Researcher: The target is an HTH gntR-type domain-containing protein from Lachnospiraceae, possibly just one domain: MNKKLEIIINFKTSVPFYEQIVNQIKASILNRELDDGELLPSVRTLAKELEISILTVQKAFESLRQEGIIESVVGKGNYVKYDYIHKIEDEDIQSFESRIESIVREAKKRNLSENELINLVRLFYCD

The starting design is a 65-residue minibinder: PSEEEAEYEAQLRLYPEYRQLIAETGSAELEAAFDRIVNARSPEEFARNMAEYDRLAAEYRRRNA

Co-folded model of the target and the binder:
Amino acid sequence: MNKKLEIIINFKTSVPFYEQIVNQIKASILNRELDDGELLPSVRTLAKELEISILTVQKAFESLRQEGIIESVVGKGNYVKYDYIHKIEDEDIQSFESRIESIVREAKKRNLSENELINLVRLFYCD
Amino acid sequence: PSEEEAEYEAQLRLYPEYRQLIAETGSAELEAAFDRIVNARSPEEFARNMAEYDRLAAEYRRRNA
Repeated sequence: MNKKLEIIINFKTSVPFYEQIVNQIKASILNRELDDGELLPSVRTLAKELEISILTVQKAFESLRQEGIIESVVGKGNYVKYDYIHKIEDEDIQSFESRIESIVREAKKRNLSENELINLVRLFYCD
Repeated sequence: PSEEEAEYEAQLRLYPEYRQLIAETGSAELEAAFDRIVNARSPEEFARNMAEYDRLAAEYRRRNA
């Protein structure tokens, strides 16, 4: 099984690079591409691979540590925390429901009927 | 050590120093300057934003020494 972390910086969006790194690491944990307790690439390695500043990668890792997603071990590096995946799954479900609620609210403002909204959903489920 | 390695190691040391000064001063101005560094999208922007942080940091150290 390949355990390589793959991060791609999108230079075309306004999303800060460190947030892109944070979000992709969270996604990799959620989809099991990073195992609980796994060692992350070093700041140096990641900055070199992504061709971005060391400070940007350090900010991303600091944010992950502050959220409790990774743990720093002196002399060893940064590790994925064992129990994080349950928190991400709960937050993803909550965020998804909240986004759906916002979409419904906006659709009602625009006089889009329930059936019209459902048809849009069905369209996106088609390839 | 190569110049690339020395620059890398220097940057590694800068992050905790920048964060520590922000925490010690409680300065929103320094924090905003730091945010501009980490959000820089080009080497030129990065260098410019680094210089601005360093200027502000030196000013704060003089005032509060």

How does it sit?

Modeller: All structures and outcomes here are computed, and none has been checked by experiment. The binder's first helix lays Tyr8, Gln11, Leu12, Tyr15 and Tyr18 across a patch centred on target Ile54 and Leu55. Salt bridges flank it, joining binder Glu5 to target Arg44 and binder Arg19 to target Glu62. Val38 and Phe46, from the other helices, also meet target Leu55, while binder Arg41 reaches a target loop. This design is our initial reference.

Researcher: What happens with A6R, A10R, Q20R and L21Y?

Modeller: The predicted effect is strongly negative, leaving no reliable binding pose. None of these first-helix positions steadily touches the target in the reference, so contacts don't explain it.

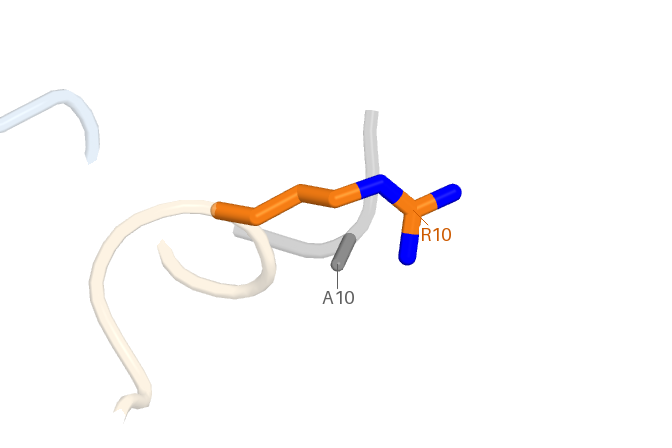
A10R on the reference pose, with no target residue near enough to draw; close-ups show old side chains gray, new ones orange and target residues blue. Only one of the repeated predictions is pictured each time, with dashes for its possible hydrogen bonds; the discussion ignores those that don't recur across predictions.

Researcher: And L12W with R19N?

Modeller: That candidate is predicted to bind far more weakly. Binder Leu12 nestles against target Val43 and Ile54, where tryptophan may be too bulky. Neutral asparagine also cannot keep the salt bridge to target Glu62.

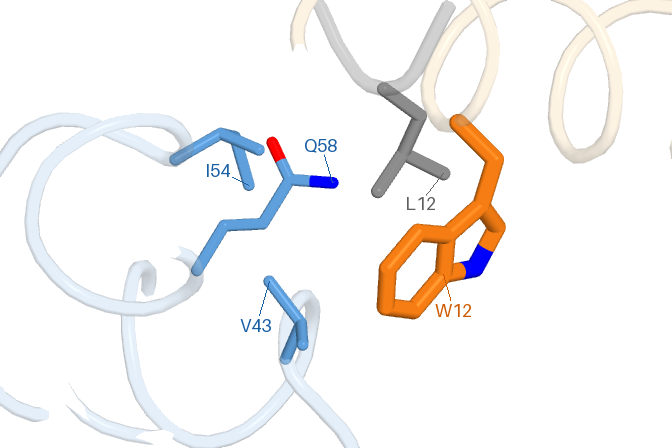
L12W on the reference pose, beside target Val43, Ile54 and Gln58.

Researcher: How about R19K and F34Q?

Modeller: The pair is predicted to be very damaging. Lysine retains the charge that pairs with target Glu62. Binder Phe34, in the second helix, has no steady target contact, but a polar replacement might unsettle the binder's own packing.

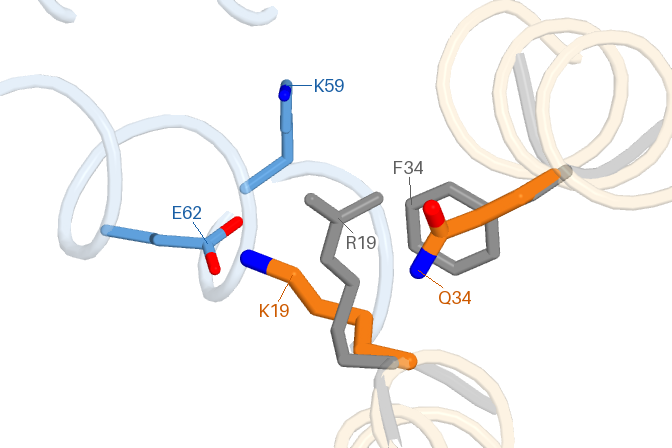
R19K and F34Q on the reference pose, with target Lys59 and Glu62.

Researcher: What about Y8L, E31A, R41E and F46V?

Modeller: Much weaker binding is predicted. Binder Glu31 is off the interface, but Tyr8 rests on target Arg44 and Ile54, and Phe46 on target Ser53 and Leu55. Binder Arg41 hydrogen-bonds to the backbone of target Phe11 and Thr13. Losing both rings while reversing that charge leaves several possible causes.

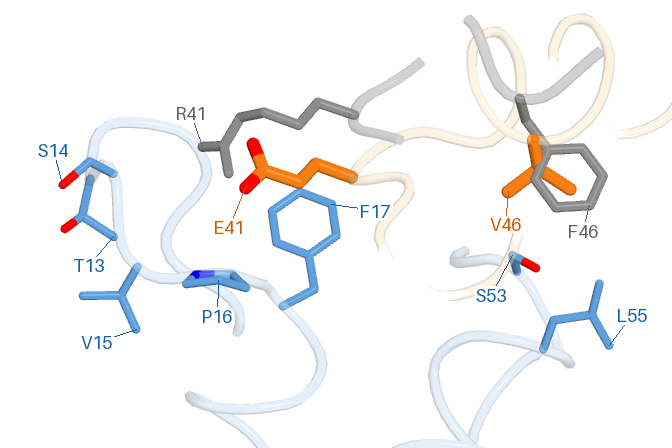
R41E and F46V near target Thr13, Phe17, Ser53 and Leu55.

Researcher: Y8D with A40M?

Modeller: The predicted effect is sharply negative. Aspartate could in principle pair with target Arg44, but it lacks the ring that covers target Ile54. Binder Ala40, in a loop, only grazes target Phe17, and methionine's role is unclear.

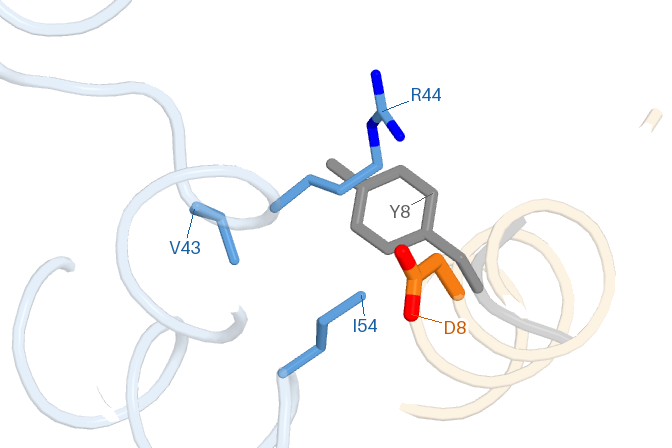
Y8D beside target Val43, Arg44 and Ile54.

Researcher: Take Y8H, Q11A, F34L and R41K.

Modeller: Together they are predicted to be highly damaging. Alanine cannot make binder Gln11's hydrogen bond to the backbone of target Ile54. Lysine keeps Arg41's charge but lacks its flat group of hydrogen-bond donors, and positions 8 and 34 get smaller side chains. No single edit can be blamed.

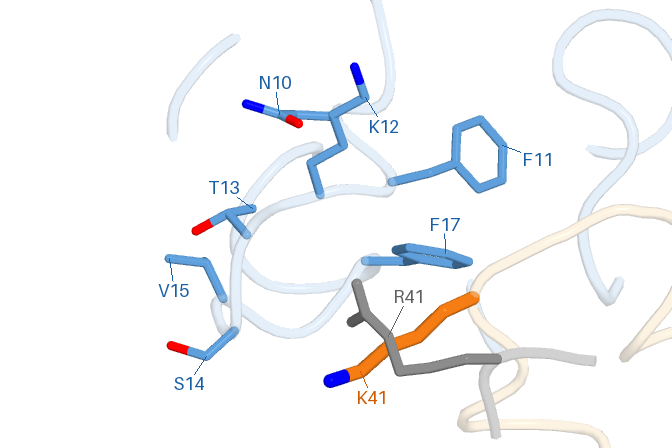
R41K beside target residues including Phe11, Thr13 and Phe17.

Researcher: What do Y15D and R19G do?

Modeller: Predicted binding becomes far weaker. Binder Tyr15 spans target Leu55, Gln58, Lys59 and Glu62, and hydrogen-bonds to that glutamate. Aspartate would probably repel Glu62 instead, while glycine gives up the neighbouring salt bridge and tends to loosen helices.

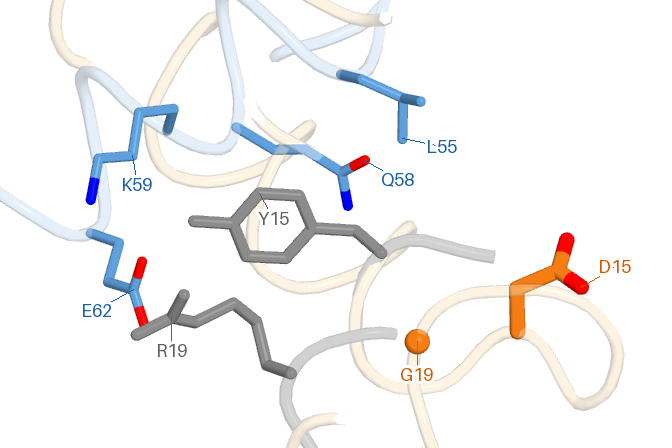
Y15D and R19G on the reference pose, facing target Leu55, Gln58, Lys59 and Glu62.

Researcher: And E5A with Y18L?

Modeller: A large negative effect is predicted, with no dependable pose. Alanine cannot bridge to target Arg44, and leucine may not reach target Leu55 as binder Tyr18 does.

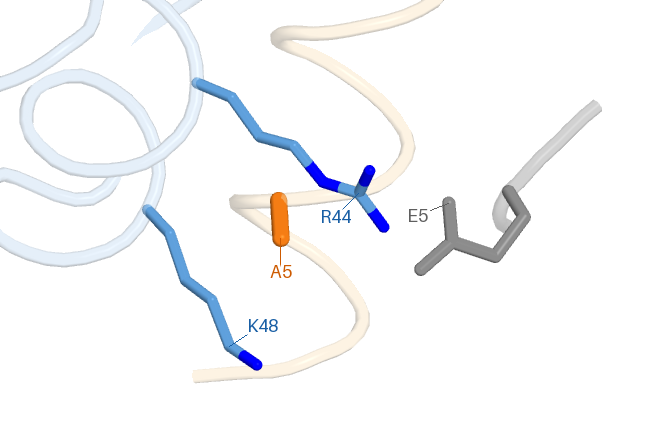
E5A on the reference pose, near target Arg44 and Lys48.

Researcher: Suppose E5Y, Y18I, R19K and F46G go in together.

Modeller: They are predicted to be severely damaging. The acid facing target Arg44 disappears, along with two rings that contact target Leu55. Those losses seem likelier causes than the charge-preserving lysine, though none is isolated.

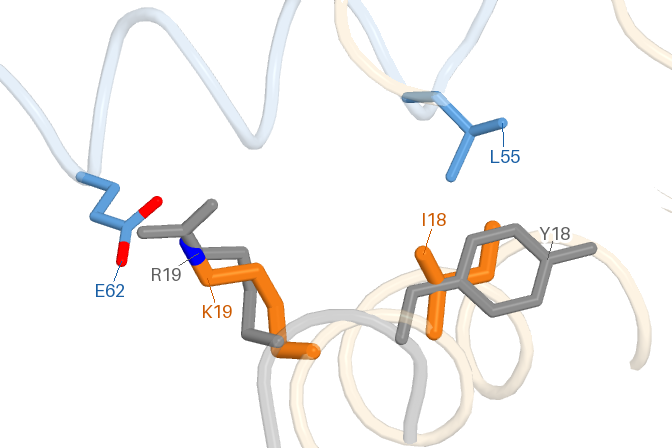
R19K and Y18I with target Leu55 and Glu62.

Researcher: What about L12M and R41E?

Modeller: This candidate is expected to bind much more weakly. Methionine stays hydrophobic but may fit target Val43 and Ile54 differently. Glutamate cannot donate Arg41's hydrogen bonds to the target backbone, and may cover target Phe17 poorly.

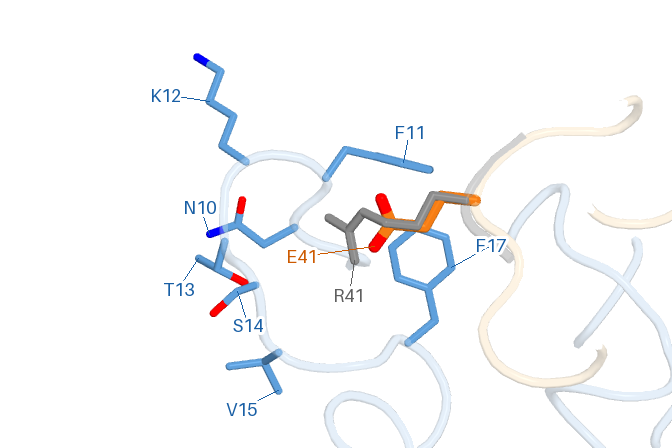
R41E on the reference pose, beside target Phe11, Thr13, Phe17 and their neighbours.

Researcher: How do E5R, Y15L, R19N and V38I fare?

Modeller: Their predicted effect is heavily negative. Arg5 would face the like-charged target Arg44, and neither Leu15 nor Asn19 preserves the original bond to target Glu62. Isoleucine also adds bulk where binder Val38 meets target Leu55 and Lys59.

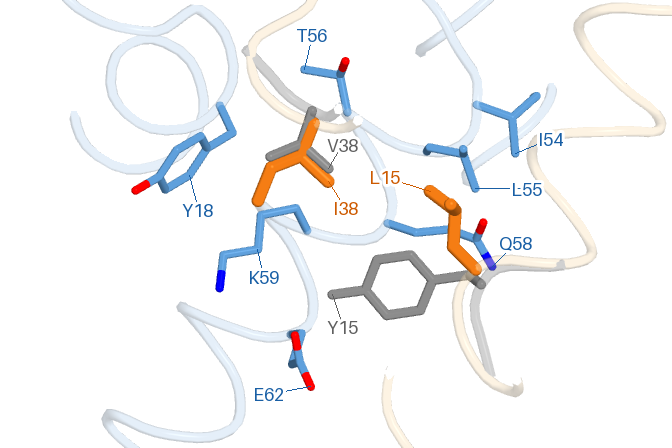
Y15L and V38I on the reference pose, with target residues including Leu55, Thr56, Lys59 and Glu62.

Researcher: Consider Y8F, L14V, Y15S and N39L.

Modeller: The set is predicted to be very damaging. Phenylalanine keeps the ring at position 8, and binder Leu14 and Asn39 only brush the target. My main suspect is serine, which is too small to replace Tyr15's broad packing.

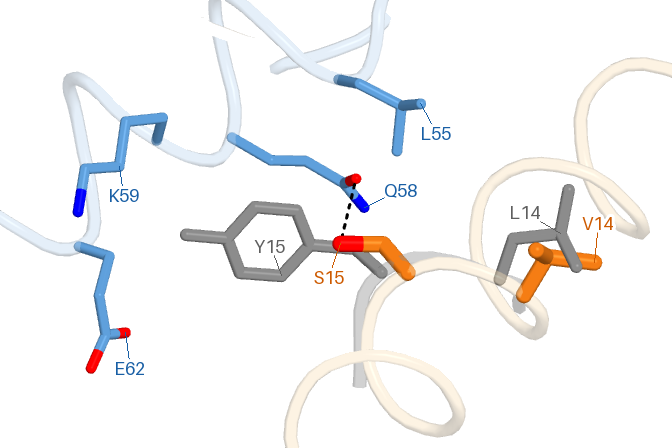
Y15S and L14V near target Leu55, Gln58, Lys59 and Glu62.

Researcher: And L12I with F46L?

Modeller: Far weaker binding is predicted, and the pose becomes uncertain. Isoleucine branches nearer the backbone than leucine, which may suit both the helix and the spot against target Val43 and Ile54 less well. Leu46 also offers target Ser53 and Leu55 less surface.

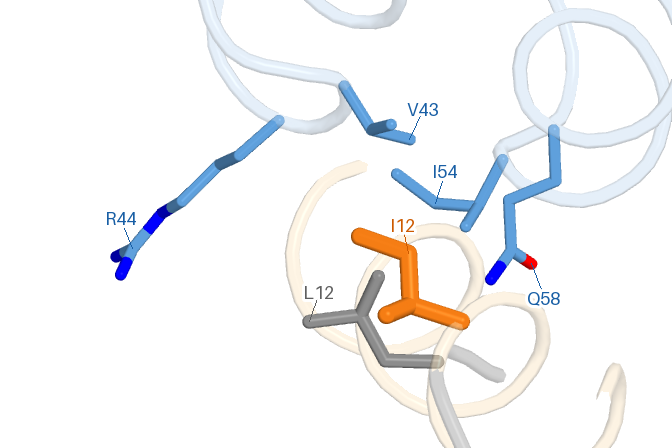
L12I on the reference pose, beside target Val43, Arg44, Ile54 and Gln58.

Researcher: What about E9D with F46L?

Modeller: This pair is predicted to be advantageous and becomes the reference. Binder Glu9 had no steady contact, whereas the shorter Asp9 forms a salt bridge with target Arg44. Leu46 only skims target Ser53 and Leu55. Binder Gln11 and Ile37 now pack against that leucine, while Val38 lets go of it.

The new bridge plausibly helps, although neither edit appears alone. Since F46L is in this candidate too, L12I looks the likelier problem in the previous one.

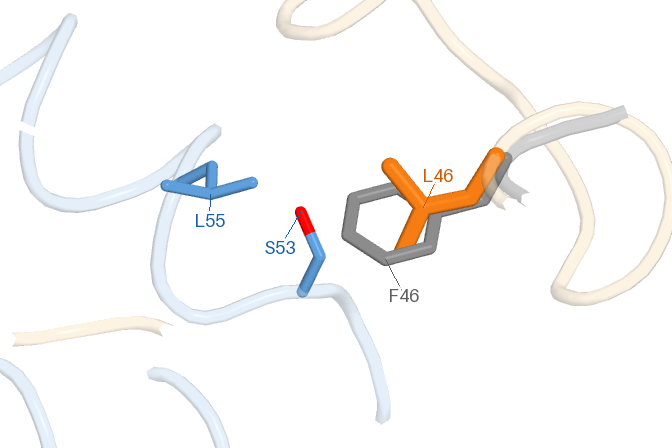
F46L beside target Ser53 and Leu55.

Researcher: From there, what do V38H and R41L do?

Modeller: They are predicted to be highly damaging, so the reference stands. Binder Val38 leans on target Lys59 and makes a backbone hydrogen bond to target Thr56, a close approach that histidine may crowd. Leucine cannot supply Arg41's hydrogen bonds to the target loop.

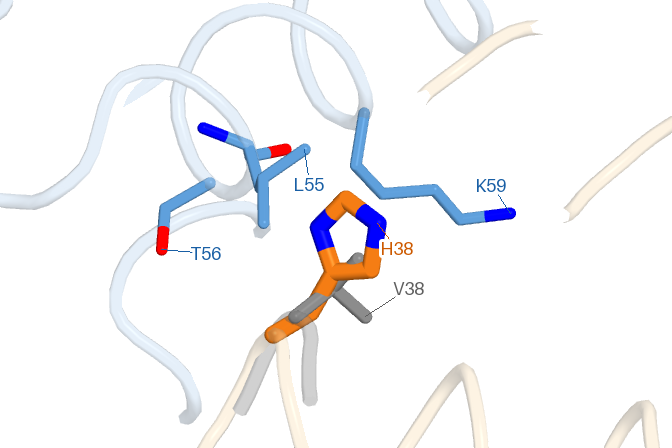
V38H on the reference pose, near target Leu55, Thr56 and Lys59.

Researcher: And A10R, R19K, L21A and A47D?

Modeller: That candidate is predicted to bind much more tightly, and all four edits are kept. Lys19 maintains the salt bridge to target Glu62 and still lies near target Lys59, but loses arginine's packing against the glutamate. Binder Val38 returns to target Leu55 as Ile37 leaves it. Positions 10, 21 and 47 have no steady target contact before or after, so the contacts don't account for so large a gain. A10R and R19K also appeared in much poorer candidates, so their company evidently matters.

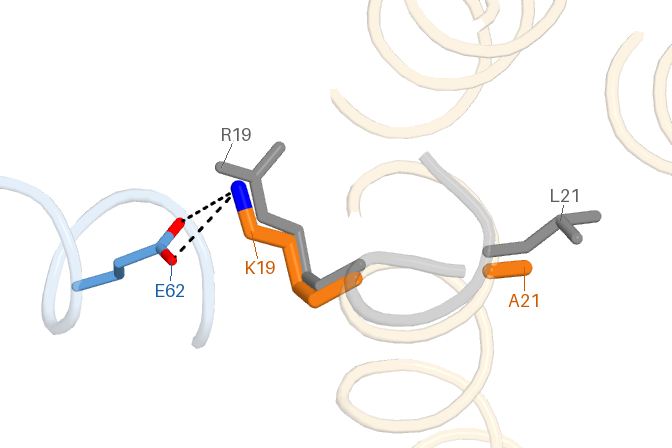
R19K and L21A, with target Glu62.

Researcher: Which design is best overall?

Modeller: That last one, carrying E9D, A10R, R19K, L21A, F46L and A47D. Its interface is confidently modelled, and it is predicted to bind far more tightly than the start: PSEEEAEYDRQLRLYPEYKQAIAETGSAELEAAFDRIVNARSPEELDRNMAEYDRLAAEYRRRNA

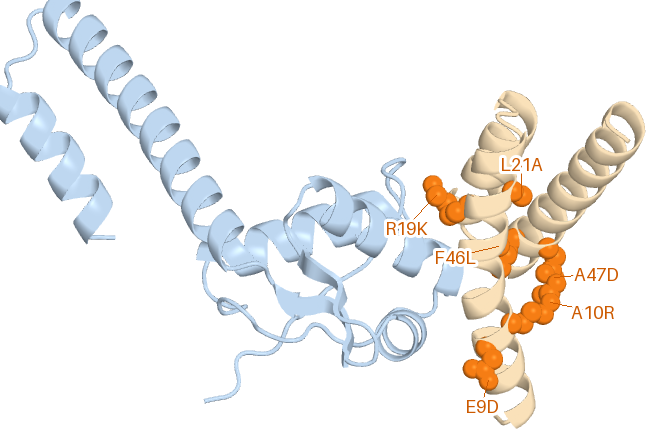
The final complex, with the target pale blue, the binder pale orange and side chains that differ from the start as orange spheres.

Researcher: So what does this target want from a binder?

Modeller: The predictions favor hydrophobic cover for target Val43, Ile54 and Leu55, supplied by binder Leu12, a compact Val38 and tyrosines at 8, 15 and 18. Gln11 adds a hydrogen bond to the target backbone there. On one flank, they favor acids at binder 5 and 9, both pairing with target Arg44 and Glu5 also with Lys48. On the other, target Glu62 takes Tyr15's hydroxyl and a positive residue at binder 19. Binder Arg41 holds the backbone of target Phe11 and Thr13 and rests on Phe17.

They argue against reshaping Leu12, shrinking the tyrosines, enlarging Val38, replacing Arg41 or removing the paired charges. Edits always came in groups, so each of these preferences is an inference.